Client: My target is a DUF559 domain-containing protein from Phascolarctobacterium: MFNNLSDRATKNFAKKLRRAMTKQEKHLWYDFLQKHRCKWYKQKPIGKYIADFYCGHVKLIVELDGSQHYEDKHAKYDERRTAYFNDLGITVIRFPNNAIDKNFNSVCDEIEKVVSALELIMKT

The starting binder is this nanobody: QLQLVESGGGLVQAGGSMRLSCAASGSIAGYAMGWHRQAPGKQRELVAAILRDSGGYDDSVKGRFTISRDNTKNTVYLQMNSLKVEDTAVYYCARFDFSGRPKTYWGQGTQVTVSS

Predicted complex (target, then binder):
């Protein structure tokens, strides 16, 4: 019974990440990334994971972390996930959901700074 | 409390050369490093960046500037050749932390003045 409940919770979490965006993810996508000068993909499958947002131009993943992602067990999952992407040459940055809610323009500026730096490095 | 301290700026004649250094108080290994500049009345602009051994340059300095790093000394360099009056600016060293929420650490800047 406990294994079945854990499996069902894991599948429900994965379905949420794959099928439906959070309010904060919708805000970032429709109000910034979709309009951005670089091409972005939402919920992009990359290997064994699904990235929240991916920019192929600079090999950059942006992820939004909800309150349920700050527990210690989710921190280990995030470390493995980040290591997997880094091994593929992909940079991963993360923002908490409350930054989207409270400091959206700052988040957008921070993303733009990362994109600009990576563009310069990759030009050669 | 990472600190970045630039040095090597000063006055130089057009066509001349200058080498800037940026000493970090902590490790730079594994981080992207960059040089920005800010001319009077202008926005700060990224002119060179390096990640591992791969460096890139803004078109305005490509072929004239070279960014390099010495991780054992926690130091980043900017070799500037064929300097132009338009290169006059305060030059800032930066370390980019792209792990987790991105953060940039800045130096205090060093003045470069190119006279004709």
């Amino acid at each position: 019974m406990f294994n079945n409940l854990s499996d069902r919770a894991t599948k429900n979490f994965a379905k949420k990440l794959r099928r439906a965006m959070t309010k904060q993810e919708k805000h970032l996508w429709y109000d910034f990334l979709q309009k951005h000068r670089c091409k972005w993909y939402k919920q992009k499958p990359i290997g064994k994971y699904i990235a929240d947002f991916y920019c192929g131009h600079v090999k950059l993943i942006v992820e939004l972390d909800g309150s349920q992602h700050y527990e210690d067990k989710h921190a280990k999952y995030d470390e493995r996930r980040t290591a997997y992407f880094n091994d593929l040459g992909i940079t991963v940055i993360r923002f908490p959901n409350n930054a989207i809610d409270k400091n959206f323009n700052s988040v957008c500026d921070e993303i733009e700074k990362v994109v600009s730096a990576l563009e310069l490095i990759m030009k050669t | 409390q990472l600190q970045l301290v630039e040095s090597g700026g000063g006055l130089v004649q057009a066509g001349g050369s200058m080498r800037l250094s940026c000493a970090a108080s902590g490790s730079i290994a594994g981080y992207a490093m960059g040089w920005h500049r800010q001319a009077p009345g202008k926005q700060r602009e990224l002119v060179a960046a390096i990640l591992r051994d791969s460096g890139g340059y803004d078109d305005s300095v490509k072929g004239r500037f070279t960014i390099s790093r010495d991780n054992t000394k926690n130091t980043v360099y900017l070799q500037m050749n064929s300097l132009k009056v338009e290169d006059t600016a305060v030059y800032y060293c930066a370390r980019f932390d792209f792990s987790g929420r991105p953060k940039t650490y800045w130096g205090q800047g060093t003045q470069v003045t190119v006279s004709s």

How does it sit?

Consultant: Nothing here is measured: the structures are computed, and each effect is judged by a score for the predicted interface. Numbering runs sequentially along each chain, without an antibody scheme.

In CDR3, Gly100 and Arg101 hydrogen-bond backbone to backbone with Arg94 on a target strand, and Arg101 forms a salt bridge with target Glu110. Binder Phe98 and Pro102 lie between that strand and a helix. Binder Leu46, Ala49, Leu51 and Phe96 cover the helix around target Ala117 to Ile121, while binder Asp59 pairs with target Lys123.

Client: What does p.Gly100Ser + p.Arg101Pro do?

Consultant: Both old residues bond to the target's Arg94 backbone, and Arg101 also meets target Phe95 and Glu110. The mutant is predicted to bind far worse. Ser100 still bonds to Arg94, but Pro101 keeps only Phe95. Proline has neither a backbone NH nor a charge, which may explain the loss, though serine could contribute.

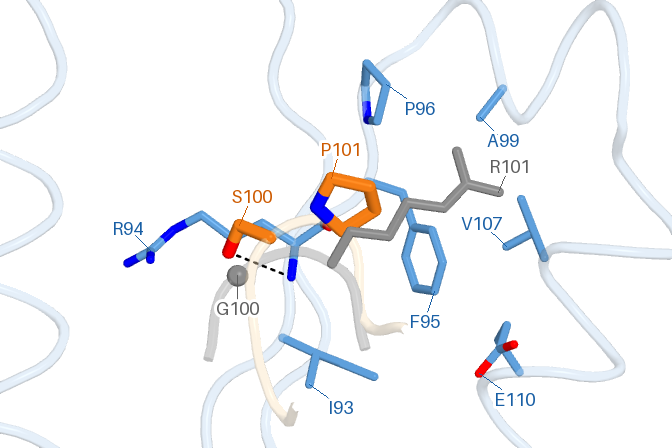
The changes p.Gly100Ser + p.Arg101Pro near target Arg94, Phe95 and Glu110, with old side chains gray, new ones orange and target residues blue. Only one of the repeated predictions is pictured each time, with dashes for its possible hydrogen bonds; only those that persist from model to model count as bonds in the text.

Client: And p.Gly55Phe + p.Gly56Val, in CDR2?

Consultant: The Gly55 backbone bonds to target Thr124, and Gly56 grazes target Leu120, Ile121 and Thr124. This pair comes out far behind in the prediction. The binder has no reliable placement, possibly because the added side chains crowd the helix end.

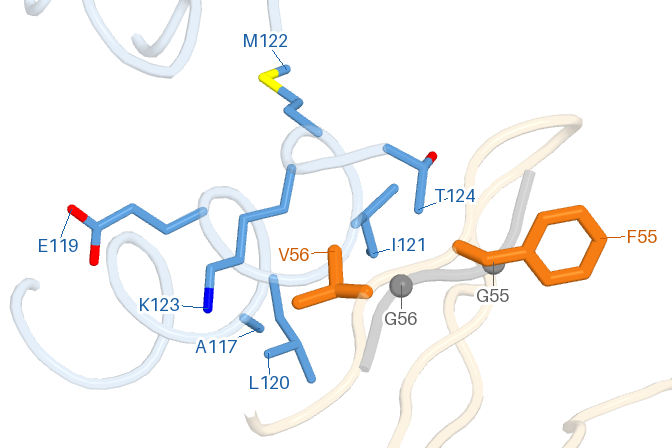
The changes p.Gly55Phe + p.Gly56Val, laid onto the earlier pose near target Leu120, Ile121 and Thr124.

Client: What about p.Leu51Tyr + p.Asp97Ser?

Consultant: Leu51 in CDR2 rests on target Ile121, while Asp97 in CDR3 has no consistent partner. The mutant is far superior by the score and becomes the running best. Tyr51 keeps Ile121, and Ser97 brushes target Ile93 and Val114. Binder Phe98 gains target Ala117 and Ile121, binder Arg101 trades target Arg94 and Phe95 for Pro96, and binder Gly55 loses its bond. Removing a negative charge near target Glu110 may help, but neither change is isolated.

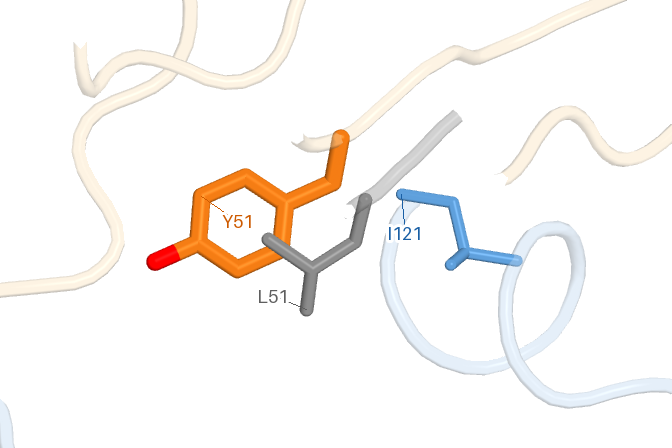
The change p.Leu51Tyr beside target Ile121.

Client: How does p.Tyr51Leu + p.Arg101Tyr fare?

Consultant: Tyr51 lies against target Ile121, and Arg101 against target Pro96. Predicted binding is much worse. Leu51 retains Ile121, while Tyr101 bonds to target Asp65 and covers Arg94 through Pro96. These added contacts don't explain the drop.

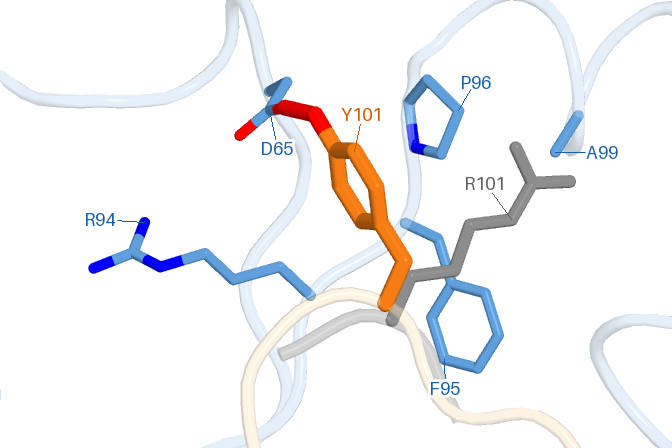
The change p.Arg101Tyr among target Asp65, Arg94, Phe95 and Pro96.

Client: What happens with p.Thr104Ala?

Consultant: Thr104, in CDR3, bonds to target Glu110 through backbone and side chain, and leans on target Lys113. Alanine is far inferior by the score. No dependable binding arrangement emerges, suggesting that the threonine hydroxyl helps anchor the loop.

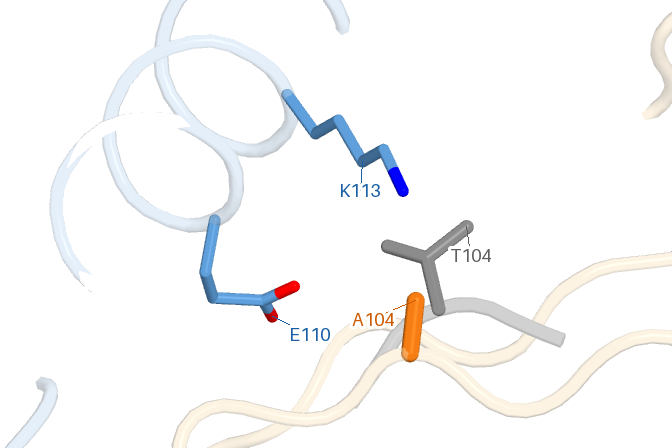
The change p.Thr104Ala beside target Glu110 and Lys113.

Client: And p.Ser99Gly + p.Lys103Arg?

Consultant: In CDR3, Ser99 skims target Val92 and Ile93, and Lys103 just reaches target Glu110. The prediction puts this mutant far behind. Gly99 gains a backbone bond to Val92, and Arg103 stays peripheral. The contacts don't account for the result; perhaps glycine loosens the loop.

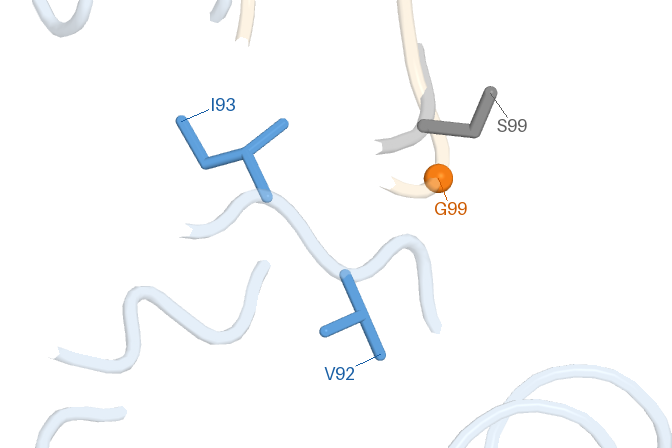
The change p.Ser99Gly next to target Val92 and Ile93.

Client: What of p.Asp58Tyr + p.Thr104Lys?

Consultant: Asp58 in CDR2 hardly meets target Leu120, whereas Thr104 holds target Glu110 and Lys113. The pair is predicted to bind far worse, and its position is uncertain. Losing threonine could be enough, as the alanine mutant suggests, so Tyr58 cannot be judged separately.

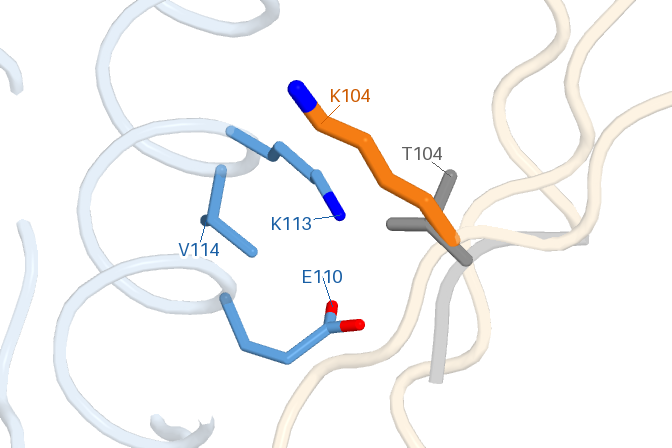
The change p.Thr104Lys, laid onto the earlier pose by target Glu110, Lys113 and Val114.

Client: How about p.Tyr57Val?

Consultant: Tyr57, in CDR2, lightly touches target Leu120 and Lys123. Valine is inferior by the score. It makes the same light contacts, and binder Ala49 gains target Ala117, so the interface offers no clear cause. The ring may support the nanobody's own structure.

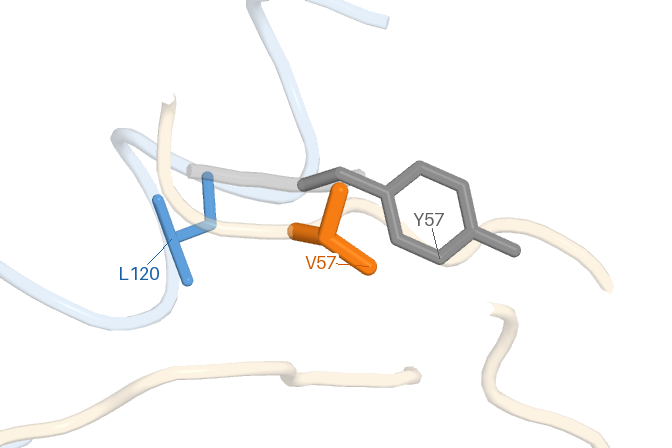
The change p.Tyr57Val near target Leu120.

Client: And p.Phe96Tyr?

Consultant: Phe96, in CDR3, sits against target Lys113 and Ala117. Tyrosine comes out ahead in the prediction and joins the running best. It keeps those partners while its neighbours adjust: the Ser97 backbone bonds to target Glu110, Ala49 gains target Ala117, and Tyr51 moves from target Ile121 to Thr91. Binder Phe98 releases target Ala117 and Leu118. The hydroxyl may favor a subtly different seating.

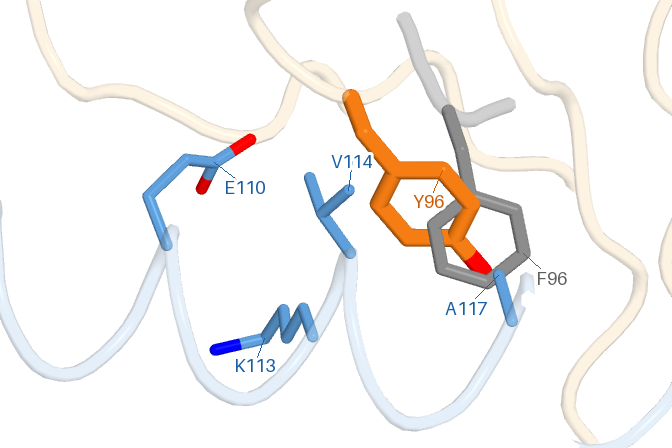
The change p.Phe96Tyr beside target Glu110, Lys113 and Ala117.

Client: What does p.Gly55Thr do?

Consultant: Gly55 now only brushes target Ile121 and Thr124. The mutant is about level by the score, so the running best keeps glycine. The Thr55 backbone bonds to Thr124, apparently with little net benefit, but the position seems to accept a modest side chain.

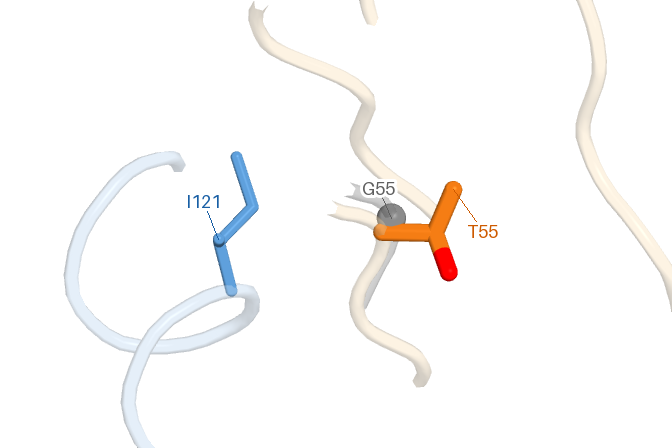
The change p.Gly55Thr near target Ile121.

Client: What about p.Gly56Leu + p.Pro102Asn?

Consultant: Gly56 skirts target Leu120, Ile121 and Thr124, while Pro102 nestles among target Phe95, Ala99, Ser106 and Val107. This mutant falls far behind in the prediction, with no trustworthy placement. Polar asparagine may suit that largely nonpolar patch poorly, but either change could be responsible.

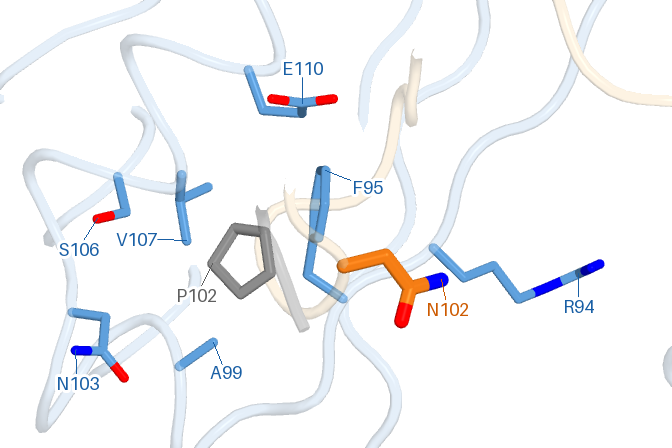
The change p.Pro102Asn, laid onto the earlier pose among target Phe95, Ala99, Ser106 and Val107.

Client: And p.Gly56Leu alone?

Consultant: Gly56 has only those faint contacts at the helix end. Leucine is predicted to bind far worse, again without a settled pose, so this change suffices by itself. The site probably needs glycine's small size or the backbone angles it permits.

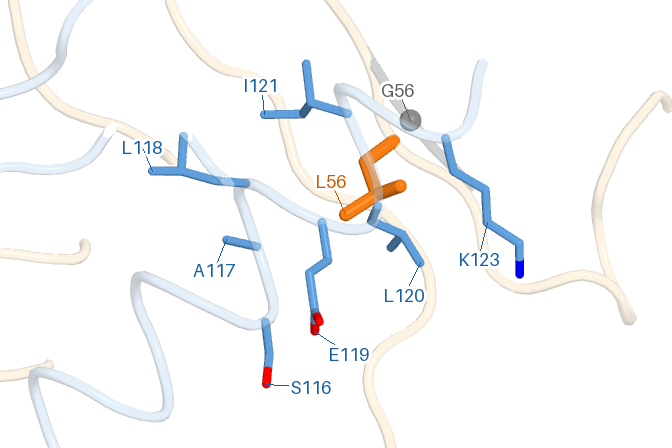
The change p.Gly56Leu, laid onto the earlier pose near target Ala117, Leu120 and Ile121.

Client: How does p.Tyr51Leu + p.Ser97Tyr compare?

Consultant: Tyr51 now covers target Thr91 and Leu118, and Ser97 lies against target Glu110, bonding through its backbone. By the score, the mutant is far inferior. Leu51 returns to target Ile121, Tyr97 finds no lasting partner, and binder Phe98 loses target Ile93 and its backbone bond to Arg94. Bulk at binder position 97 may displace CDR3, though the reversion could matter too.

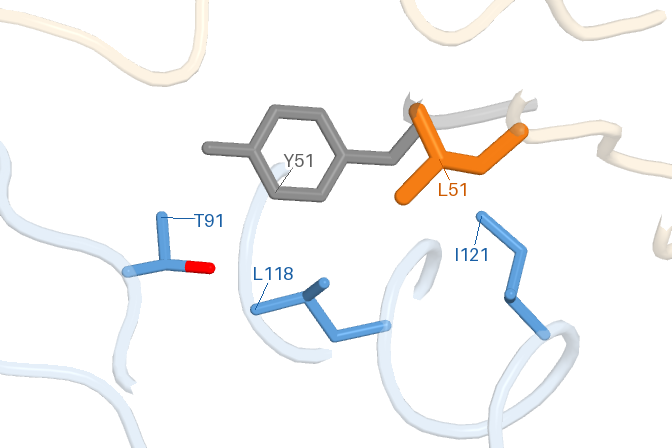
The change p.Tyr51Leu among target Thr91, Leu118 and Ile121.

Client: What of p.Gly55Glu + p.Gly56Arg?

Consultant: Both glycines make glancing contact around target Ile121 and Thr124. Predicted binding is much worse, and the complex is poorly defined. Losing Gly56 is the likeliest cause, given the leucine result, although the new charges may contribute.

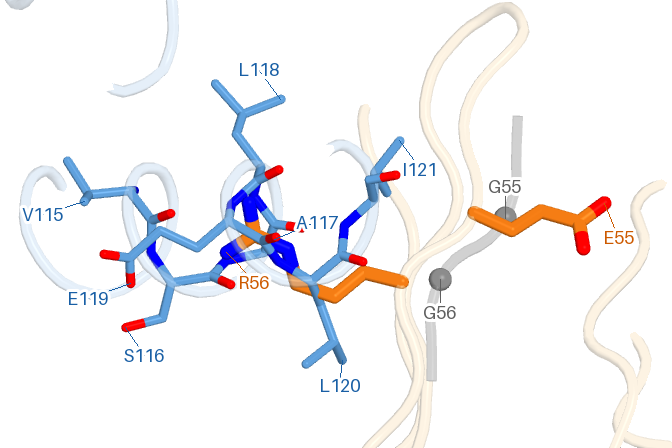
The changes p.Gly55Glu + p.Gly56Arg, laid onto the earlier pose along target Val115 to Ile121.

Client: And p.Pro102Gly?

Consultant: Pro102 occupies the patch formed by target Phe95, Ala99, Ser106 and Val107. Glycine comes out far behind in the prediction. It merely grazes target Arg94 and Phe95, and binder Phe98 loses its backbone bond to the strand. Proline probably supplies both nonpolar packing and stiffness that aligns the loop.

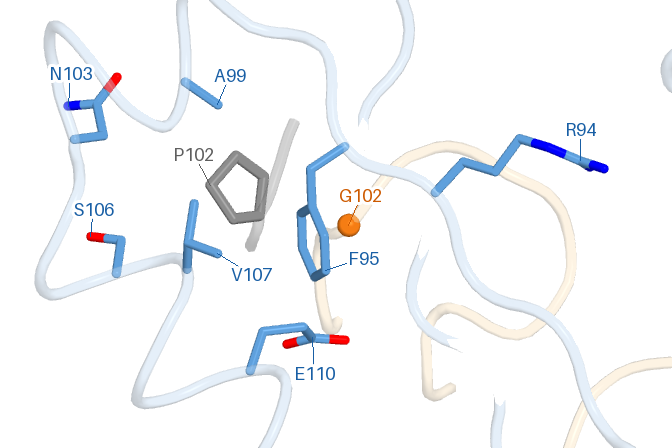
The change p.Pro102Gly near target Arg94, Phe95 and Val107.

Client: What happens with p.Gly56Ile + p.Tyr57Asn?

Consultant: Both old residues sit at the fringe of target Leu120 and Thr124. The pair is far inferior by the score and cannot be placed reliably. That fits the earlier losses at each position, and suggests lightly contacting residues can still shape CDR2.

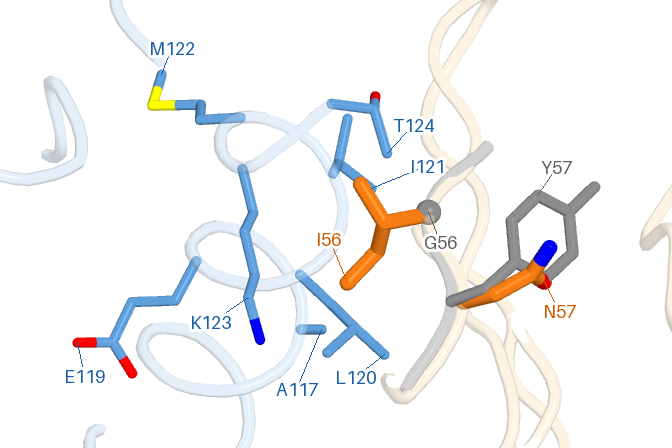
The changes p.Gly56Ile + p.Tyr57Asn, laid onto the earlier pose near target Leu120, Lys123 and Thr124.

Client: How about p.Ser97Asn + p.Pro102Phe?

Consultant: Ser97 engages target Glu110, and Pro102 the patch around target Phe95. The mutant is predicted to bind far worse. Asn97 makes only slight contacts, Phe102 has no stable partner, and binder Phe98 loses its bond to target Arg94. Being hydrophobic is apparently not enough to replace proline, though asparagine may share the blame.

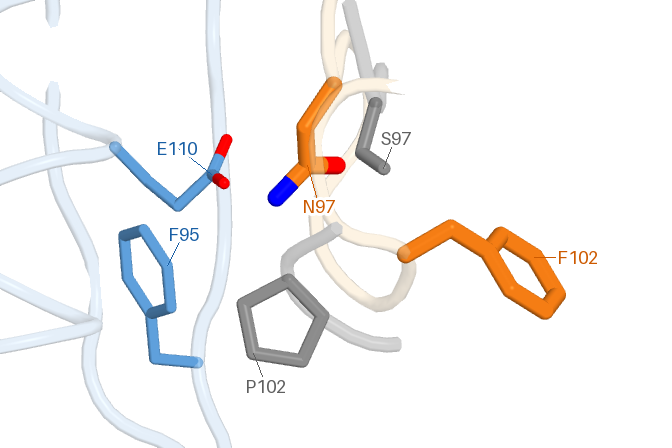
The changes p.Ser97Asn + p.Pro102Phe near target Phe95 and Glu110, with the old binder laid onto the new pose.

Client: And p.Ala49Tyr + p.Tyr57Arg?

Consultant: Ala49, in CDR2, tucks against target Ala117 and Ile121, while Tyr57 skims target Leu120 and Thr124. The prediction leaves this mutant far behind, with no convincing pose. Tyrosine may be too large where alanine meets the helix, and replacing Tyr57 may add to the cost.

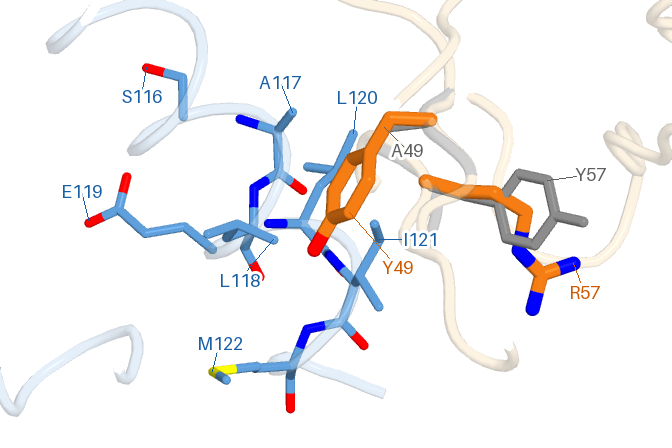
The changes p.Ala49Tyr + p.Tyr57Arg, laid onto the earlier pose by target Ala117, Leu120 and Ile121.

Client: What does p.Tyr96Trp + p.Ser97Lys do?

Consultant: Tyr96 rests on target Lys113 and Ala117, and Ser97 bonds to target Glu110. This pair is far inferior by the score. Trp96 keeps only Ala117, and Lys97 makes no steady contact despite the nearby glutamate. Binder Phe98 shifts from the target's strand toward its helix, suggesting that the extra bulk unseats CDR3.

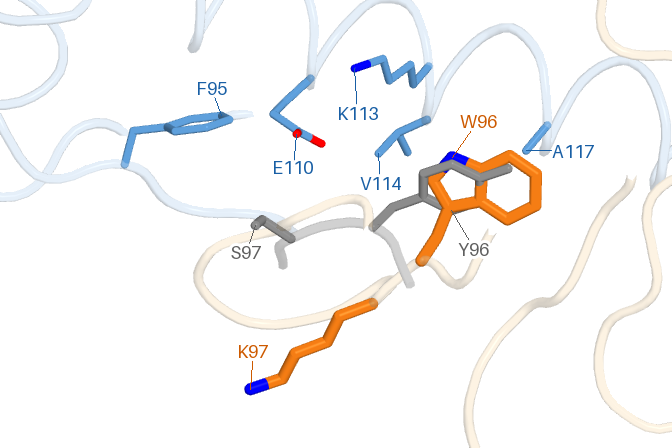
The changes p.Tyr96Trp + p.Ser97Lys near target Glu110, Lys113 and Ala117.

Client: Which design is best overall?

Consultant: The one carrying p.Leu51Tyr + p.Phe96Tyr + p.Asp97Ser. It is predicted to bind far better than the start, with a confidently modelled interface. Its sequence is: QLQLVESGGGLVQAGGSMRLSCAASGSIAGYAMGWHRQAPGKQRELVAAIYRDSGGYDDSVKGRFTISRDNTKNTVYLQMNSLKVEDTAVYYCARYSFSGRPKTYWGQGTQVTVSS

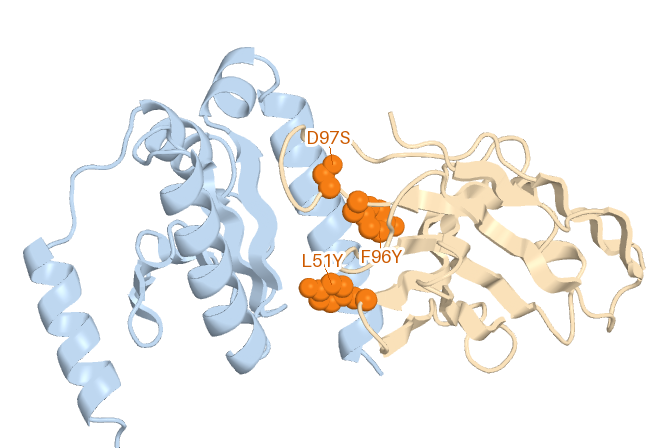
The whole final complex, with the target pale blue, the binder pale orange and the side chains that differ from the start as orange spheres.

Client: So what does this target want from a binder?

Consultant: The predictions favor a CDR3 that bridges strand and helix. Binder Phe98 and Gly100 pair with the target's Arg94 backbone, and Phe98 covers target Thr91 and Ile93. Proline at binder position 102 fits beside target Phe95 and Val107, while threonine at 104 hydrogen-bonds to target Glu110. Single changes support both.

Along the helix, the predictions favor tyrosine at binder position 96 against target Lys113 and Ala117. A small serine at 97 and an aromatic tyrosine at 51 are favored as a pair. Binder Leu46, Ala49 and Trp106 add packing, and Asp59 forms a salt bridge with target Lys123, though none is tested alone.

In the binder, avoid replacing Gly56, Pro102 or Thor104, and preferably keep Tyr57. Larger residues at 49 and 97, and substitutions at 99 to 101, also look unfavorable, but only on evidence from paired changes. An extra modelled contact is no guarantee of improvement: keeping the loops seated seems to count for more.